Designing a minibinder against a DUF4258 protein

The target is a DUF4258 domain-containing protein from Micrococcaceae.

Target sequence: MVINFTTSAARHGISEEDALYAATHAVEKKPIIDRRGNKALLFIGPPHGQTDRLIEVIASFDGKDFLIYHAIDTGKRK

Starting binder sequence: SLLKKFKKLKKKVKKKPSDEIIEYLEGLEKLVEAMEKFIKRKIKKLKKTKGKNPKKIKEEIKDFKEFFAEIIEVFVEILEEMIEAQE

Predicted structure:
Amino acid sequence: MVINFTTSAARHGISEEDALYAATHAVEKKPIIDRRGNKALLFIGPPHGQTDRLIEVIASFDGKDFLIYHAIDTGKRK
Amino acid sequence: SLLKKFKKLKKKVKKKPSDEIIEYLEGLEKLVEAMEKFIKRKIKKLKKTKGKNPKKIKEEIKDFKEFFAEIIEVFVEILEEMIEAQE
């Protein structure tokens, strides 16, 4: 098993580093159900230390695969 | 403490668990192993980066460990719910 970054996260122009920074410095963490019906954890945080932007990152685990995805700029500010 | 929660859950399973519960538990064990390997690779990569001081490297590793711990706690809670629903 490898920790994978989905094409959805990369497609929005948000790097793996930005997504991991946001998740590790999250201002909000929330259990959610993802689009596939899997339980996941939603993190909302800044993509780096020099911004008031917040991005949304989802960490999902279905019992087999662990994925970090949905790294989208929320438009929200600290 | 995440491994302690794992061991506690394994002891709680007194009935034959469903295949779904067994697969999820095995998946969580593999995930913890993958997270440990990820941290080892991250340490190695950070040590190769010129200009990084040891204090900042330690802080980054701590942040990853805390992030992984929070994720595992959520998924352990999901497993607990699956076990309770079976019973």
């Amino acid at each position: 098993m490898v920790i994978n970054f989905t094409t959805s996260a990369a497609r929005h122009g948000i790097s793996e580093e930005d997504a991991l920074y946001a998740a590790t410095h999250a201002v909000e963490k929330k259990p959610i159900i993802d689009r596939r019906g899997n339980k996941a954890l939603l993190f909302i945080g800044p993509p780096h230390g020099q911004t008031d932007r917040l991005i949304e990152v989802i960490a999902s685990f279905d019992g087999k695969d662990f994925l970090i995805y949905h790294a989208i700029d929320t438009g929200k500010r600290k | 403490s995440l491994l302690k929660k794992f061991k506690k859950l394994k002891k709680k399973v007194k009935k034959k668990p469903s295949d779904e519960i067994i697969e999820y538990l095995e998946g969580l064990e593999k995930l913890v192993e993958a997270m440990e390997k990820f941290i080892k690779r991250k340490i190695k990569k950070l040590k190769k980066t010129k200009g990084k001081n040891p204090k900042k490297i330690k802080e980054e590793i701590k942040d990853f460990k805390e992030f992984f711990a929070e994720i595992i706690e959520v998924f352990v809670e999901i497993l607990e719910e699956m076990i309770e629903a079976q019973e």

Every structure and every change in binding described here is a computer prediction, not a measurement.

The first candidate puts lysine in place of the binder's Leu28, which touches target Phe61, and tyrosine in place of Phe64, which rests against target Leu20 and Thr24. Is it predicted to hold onto the target as well as the starting design? No, far less well, and the starting design remains our baseline. The model cannot place this binder reliably. Burying a charge or a hydroxyl among nonpolar groups is costly, so either substitution could be responsible.

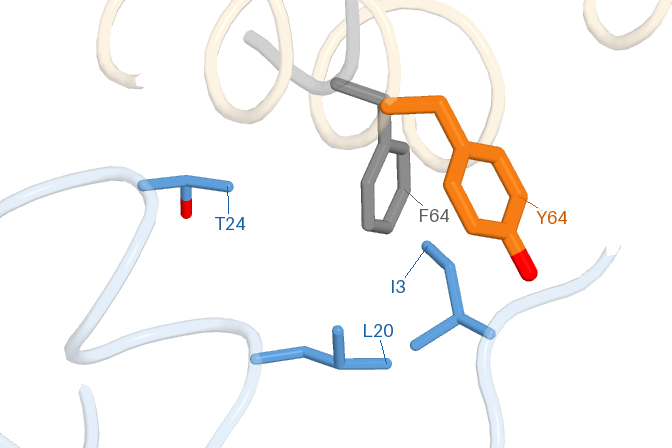
Tyrosine in place of binder Phe64 near target Ile3, Leu20 and Thr24, with the old side chain gray, the new one orange and target residues blue. These views use one predicted model apiece and draw its polar contacts as dashes; only those that persist from model to model count as bonds in the text.

Now take glutamine in place of Glu70, which forms a salt bridge with target Lys29, and leucine in place of Ile71, which meets target Phe43, Ala59 and Phe66. Does the modelled association become less stable? No, stability is about the same, and the baseline stands. Gln70 still touches Lys29 without the salt bridge, while Leu71 keeps the old partners and adds target Leu41. Both changes may be harmless, or their effects may cancel.

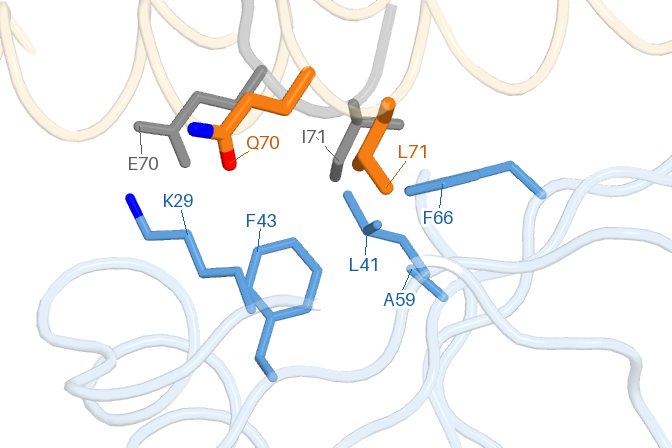
Leucine in place of Ile71 and glutamine in place of Glu70, with target Lys29, Leu41, Phe43, Ala59 and Phe66.

Val74, in the binder's third helix, touches Leu41 on a target strand. Is tyrosine in its place worth having? Probably, yes: a large gain in binding is predicted, and this becomes the baseline. Tyr74 keeps Leu41 and also reaches target Pro31 and Ala40. Contacts shift elsewhere too, but the likely reason is that a broad ring covers nonpolar surface beyond valine's reach.

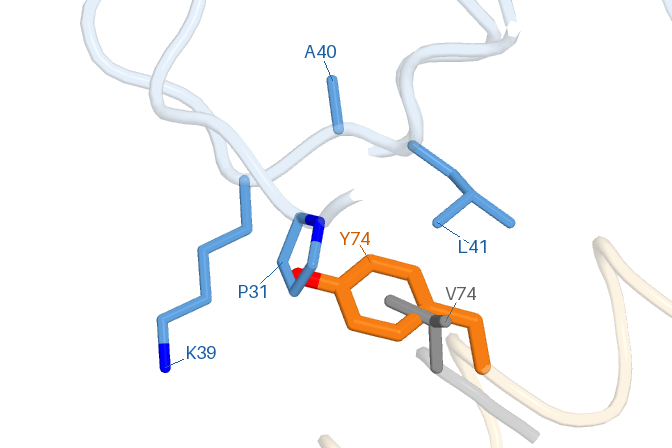
Tyrosine in place of Val74, with target Pro31, Lys39, Ala40 and Leu41.

Ser18 lies in a binder loop and has no lasting contact with the target. With aspartate in its place, is the binder expected to hold on as well as before? Yes, about as well, and the baseline keeps serine. Binder Phe68 loses its contact with target Ile3, but Asp18 itself stays clear of the target, presumably too distant for its charge to matter.

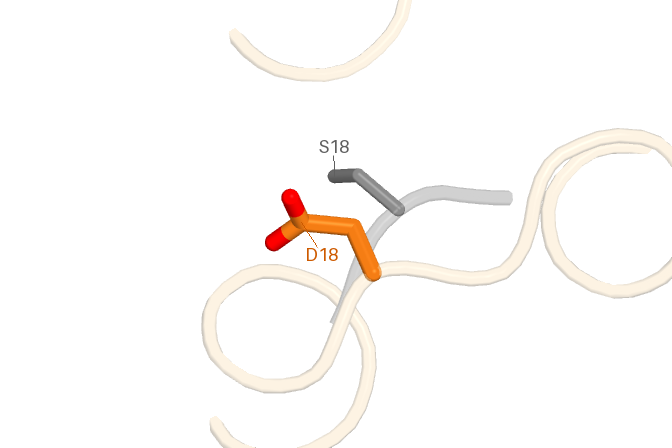
Aspartate in place of Ser18, with no target residue near enough to draw.

Return to binder Tyr74, lying against target Pro31, Ala40 and Leu41. Does glutamine in its place make the predicted association less stable? Yes, much less stable, so tyrosine stays. Gln74 touches only Leu41, just as valine did. Together, these side chains suggest that length is not enough, and that the site rewards a wide, flat surface.

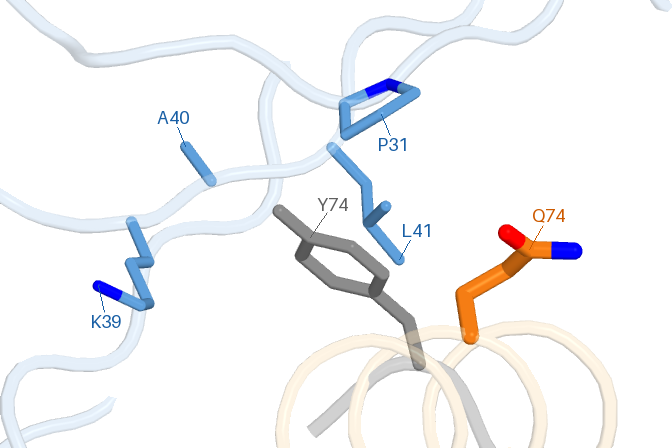
Glutamine in place of Tyr74, with target Pro31, Lys39, Ala40 and Leu41.

Consider lysine in place of Glu23, which grazes target Gly63; tyrosine in place of Phe38, which meets target Ile3 and Phe5; and methionine in place of Phe75, which meets target Ser60 and Phe61. Is the combination worthwhile? Probably not: binding is predicted to fall, and the baseline is kept. The binder shifts on the target, with Tyr38 against target Val2, Met75 retaining only Phe61, and Lys23 still grazing Gly63. Binder Leu28 also leaves target Phe61. The shift may explain the loss, though we cannot assign it to one substitution.

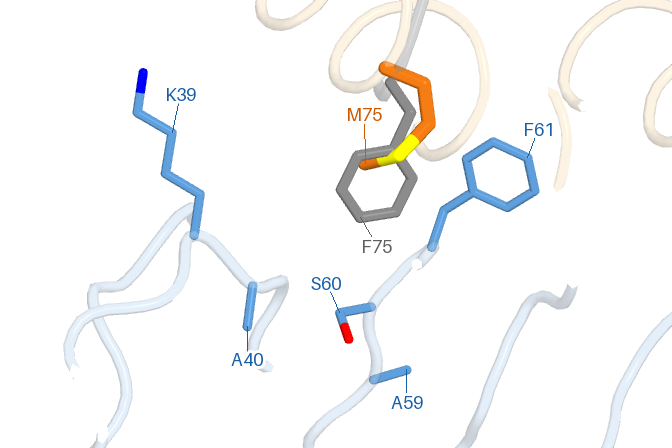
Methionine in place of Phe75, with target Lys39, Ala40, Ala59, Ser60 and Phe61.

In the binder's second helix, Gly27 lightly brushes target Met1, Phe61 and Gly63, while Met35 lies against target Ile3 and Phe66. With tryptophan in place of each, does the modelled binder still hold on as well? No, it holds far less well, and neither is kept. No dependable bound arrangement emerges. A plausible reading is that one or both bulky rings lack room where this helix approaches the target.

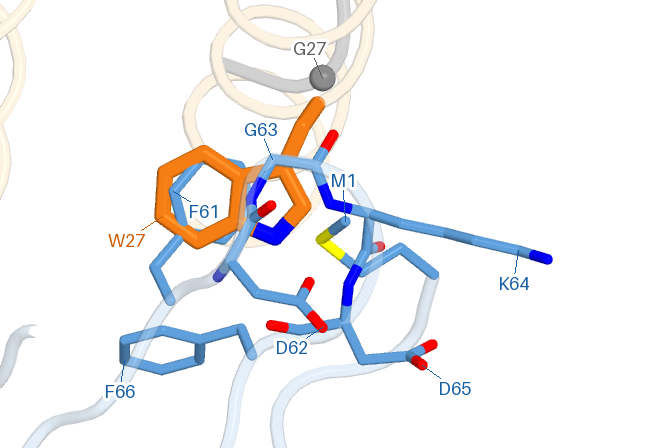
Tryptophan in place of Gly27, overlaid on the baseline's pose near target Met1 and Phe61 through Phe66.

The next candidate has asparagine in place of Asp63, leucine in place of Phe64 and aspartate in place of Glu70. In the baseline, Asp63 touches target Leu20 and Thr24, Phe64 touches target Phe5, Glu16 and Leu20, and Glu70 pairs with target Lys29. Does the computed association become less stable? No, it becomes more stable, and all three enter the baseline. Asn63 only skims target Thr24 and His25, and Leu64 skims Leu20 and Thr24. Asp70 keeps the salt bridge and meets target Phe43. Elsewhere, binder Phe67 trades target Leu20 for Thr24, and binder Lys42 trades a salt bridge with target Glu16 for contact with Leu20. Smaller side chains may let the third helix settle more comfortably, but no single substitution can take the credit.

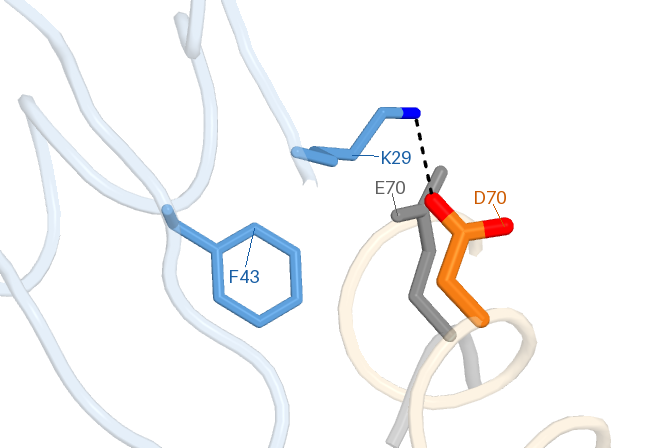
Aspartate in place of Glu70, with target Lys29 and Phe43.

Binder Ala34 sits against Met1 and Ile3 at the start of the target chain. Would isoleucine in its place pay off? Not for binding: little change is expected, and alanine stays. Ile34 has the same partners, while its neighbour Met35 exchanges target Ile3 for Phe66. The added bulk seems to rearrange the packing without improving it.

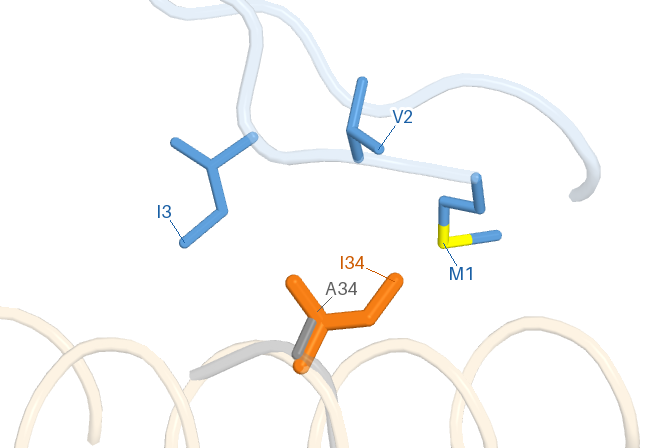
Isoleucine in place of Ala34, with target Met1, Val2 and Ile3.

Binder Phe75 now contacts target Lys39, Ser60 and Phe61. With asparagine in its place, is the predicted hold as good as before? Yes, about as good, though the baseline retains phenylalanine. Asn75 touches only Phe61, while binder Met35 and Phe67 pick up target Phe66 and Leu20, respectively. Either those adjustments compensate, or this ring contributes less than its contacts suggest.

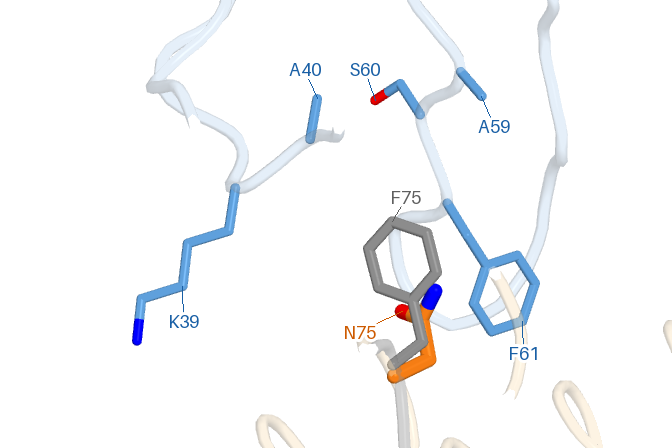
Asparagine in place of Phe75, with target Lys39, Ala40, Ala59, Ser60 and Phe61.

Suppose we have arginine in place of Lys62, which has no regular partner on the target, and valine in place of Ile71, which meets target Phe43, Ala59 and Phe66. Is the modelled association any less stable? No, it is much the same, and neither is carried forward. Arg62 also finds no partner, and Val71 reaches the same residues as isoleucine. Each substitution preserves the side chain's character, which probably explains the result.

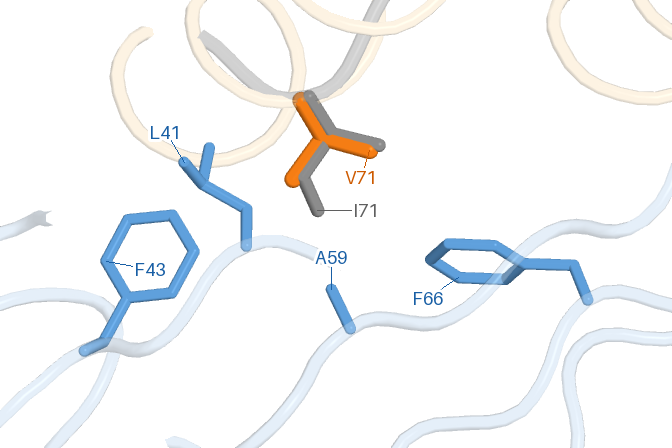
Valine in place of Ile71, with target Leu41, Phe43, Ala59 and Phe66.

Lys50, in the binder's second helix, lies off the interface. Is there anything to gain from glycine in its place? Not in binding, where no real change is predicted, so the baseline stands. Gly50 does not engage the target either. Glycine can loosen a helix, but any such cost does not show here.

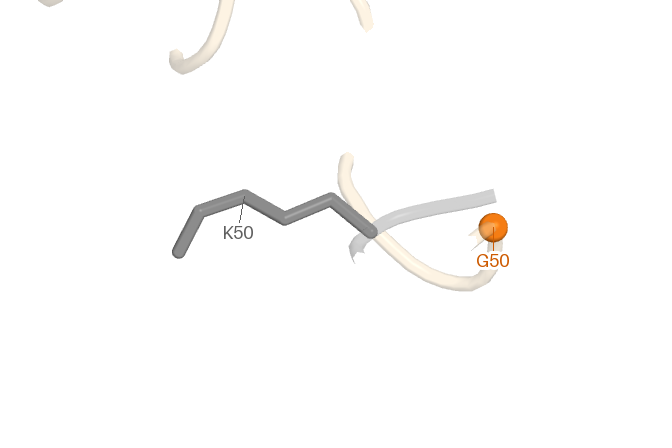
Glycine in place of Lys50, with no target residue near enough to draw.

Now picture glutamine in place of Leu28, which touches target Phe61; asparagine in place of Lys42, which touches target Leu20; and phenylalanine in place of Ile71, which sits among target Phe43, Ala59 and Phe66. Is this candidate expected to hold on as well as the baseline? No, far less well, and it is set aside. Its position on the target is too uncertain to read contacts from. Glutamine may spoil a hydrophobic contact, or the new ring may crowd its site, and a role for Asn42 cannot be excluded.

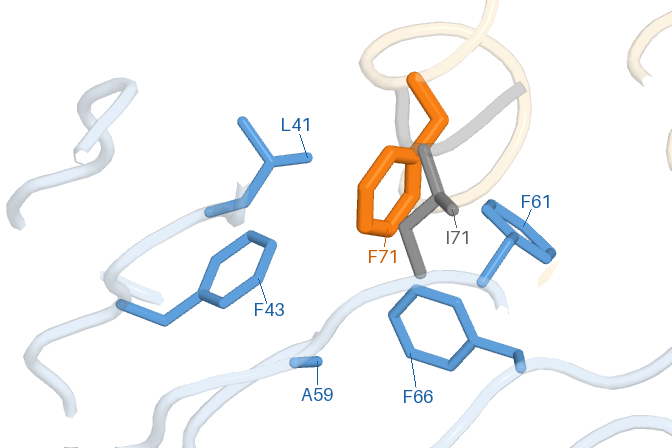
Phenylalanine in place of Ile71, with target Leu41, Phe43, Ala59, Phe61 and Phe66.

What about valine in place of Ile71 by itself, at that same patch of target Phe43, Ala59 and Phe66? Does it destabilize the predicted association? No, stability is about the same, and the baseline is unchanged. Val71 keeps both phenylalanines but loses Ala59, suggesting that isoleucine's extra carbon is dispensable.

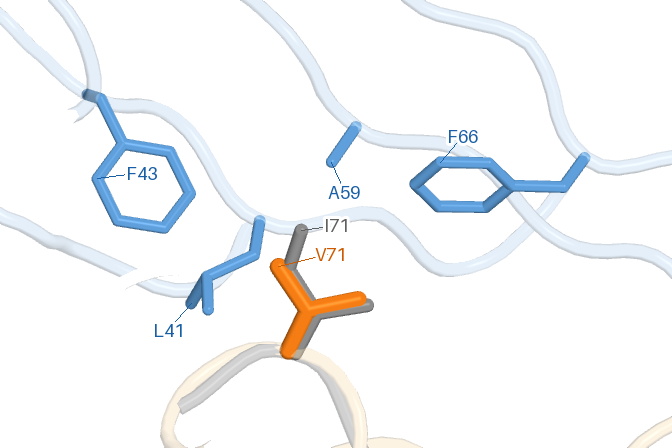
Valine in place of Ile71, beside target Leu41, Phe43, Ala59 and Phe66.

Take leucine in place of Lys16, a binder loop residue that does not engage the target, together with valine in place of Ile71, which still meets target Phe43, Ala59 and Phe66. Is the pair worth having? Probably, yes: binding is predicted to improve, and both join the baseline. Leu16 makes no persistent target contact, and Val71 retains only Phe66. Binder Ala34, Met35 and Phe38 now meet target Val2, as some contacts with target Met1 and Ile3 disappear. Since valine alone changes little, the gain seems to need Leu16, alone or in combination, but the contacts do not explain how.

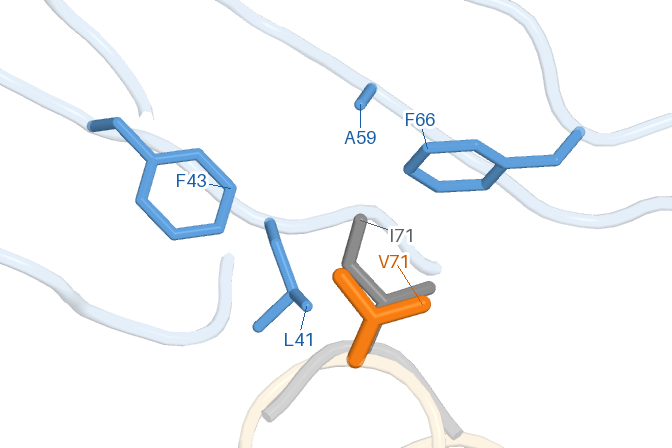
Valine in place of Ile71, shown with target Leu41, Phe43, Ala59 and Phe66.

Another candidate has histidine in place of Leu31, which lies against target Phe61 and Phe66; valine in place of Phe38, which touches target Val2; and glutamine in place of Glu60, which hydrogen-bonds to target His25. Does it hold on as well in the model? No, it holds less well, and the baseline stays. His31 keeps only Phe66, Val38 still meets Val2, and Gln60 loses the hydrogen bond. Poorer hydrophobic packing and the missing bond may both contribute.

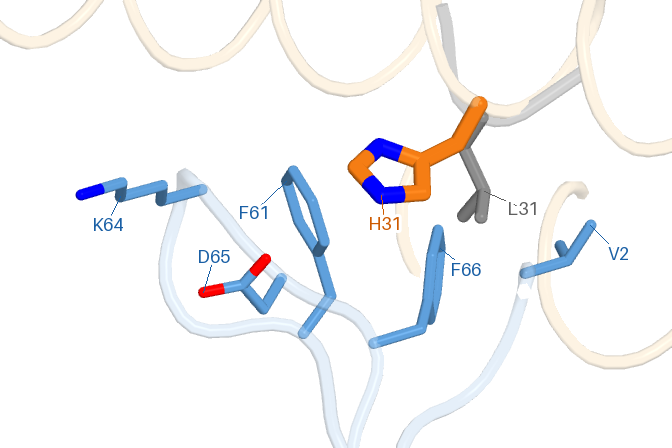
Histidine in place of Leu31, with target Val2, Phe61, Lys64, Asp65 and Phe66.

The best design overall carries Leu16, Asn63, Leu64, Asp70, Val71 and Tyr74. It is predicted to bind far better than the starting design, and its interface is modelled with confidence.

Final binder sequence: SLLKKFKKLKKKVKKLPSDEIIEYLEGLEKLVEAMEKFIKRKIKKLKKTKGKNPKKIKEEIKNLKEFFADVIEYFVEILEEMIEAQE

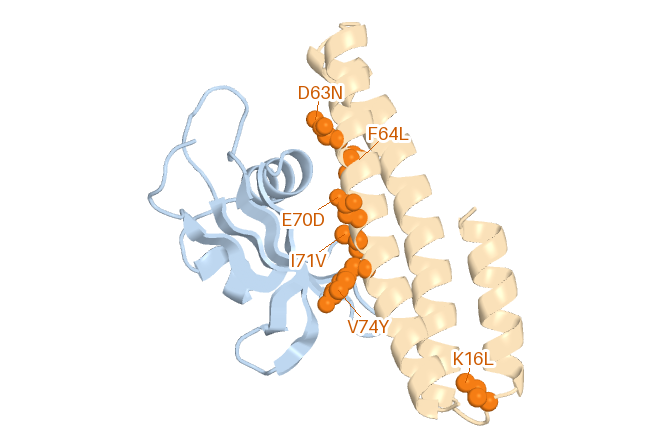
The whole final complex, with the target pale blue, the binder pale orange and side chains that differ from the start as orange spheres.

So what does this target want? The predictions favor a pair of helices presenting a largely hydrophobic face. The clearest preference is at binder position 74, where tyrosine's broad ring spans target Pro31, Ala40 and Leu41, and valine and glutamine fare far worse. Binder Tyr24, Leu28, Leu31 and Phe75 gather around target Phe61, although position 75 tolerates asparagine. Binder Phe67 reaches from target Ala23 and Thr24 to Phe43 and Phe66, while binder Ala34, Met35 and Phe38 cover target Val2. A modest aliphatic side chain, whether valine, isoleucine or leucine, suits binder position 71.

Around this core, binder Asp70 and Glu81 form salt bridges with target Lys29 and Lys39, though the first may be dispensable, and binder Glu60 and Asn63 hydrogen-bond to target His25. The predictions favor the binder's Asn63, Leu64 and Asp70 as a set, and Leu16 with Val71 as a pair. They caution against polar or charged replacements for Leu28 and Leu31, against replacing Phe38, and against large rings at binder positions 27, 35 and 71, although each of these warnings comes from candidates with several substitutions at once.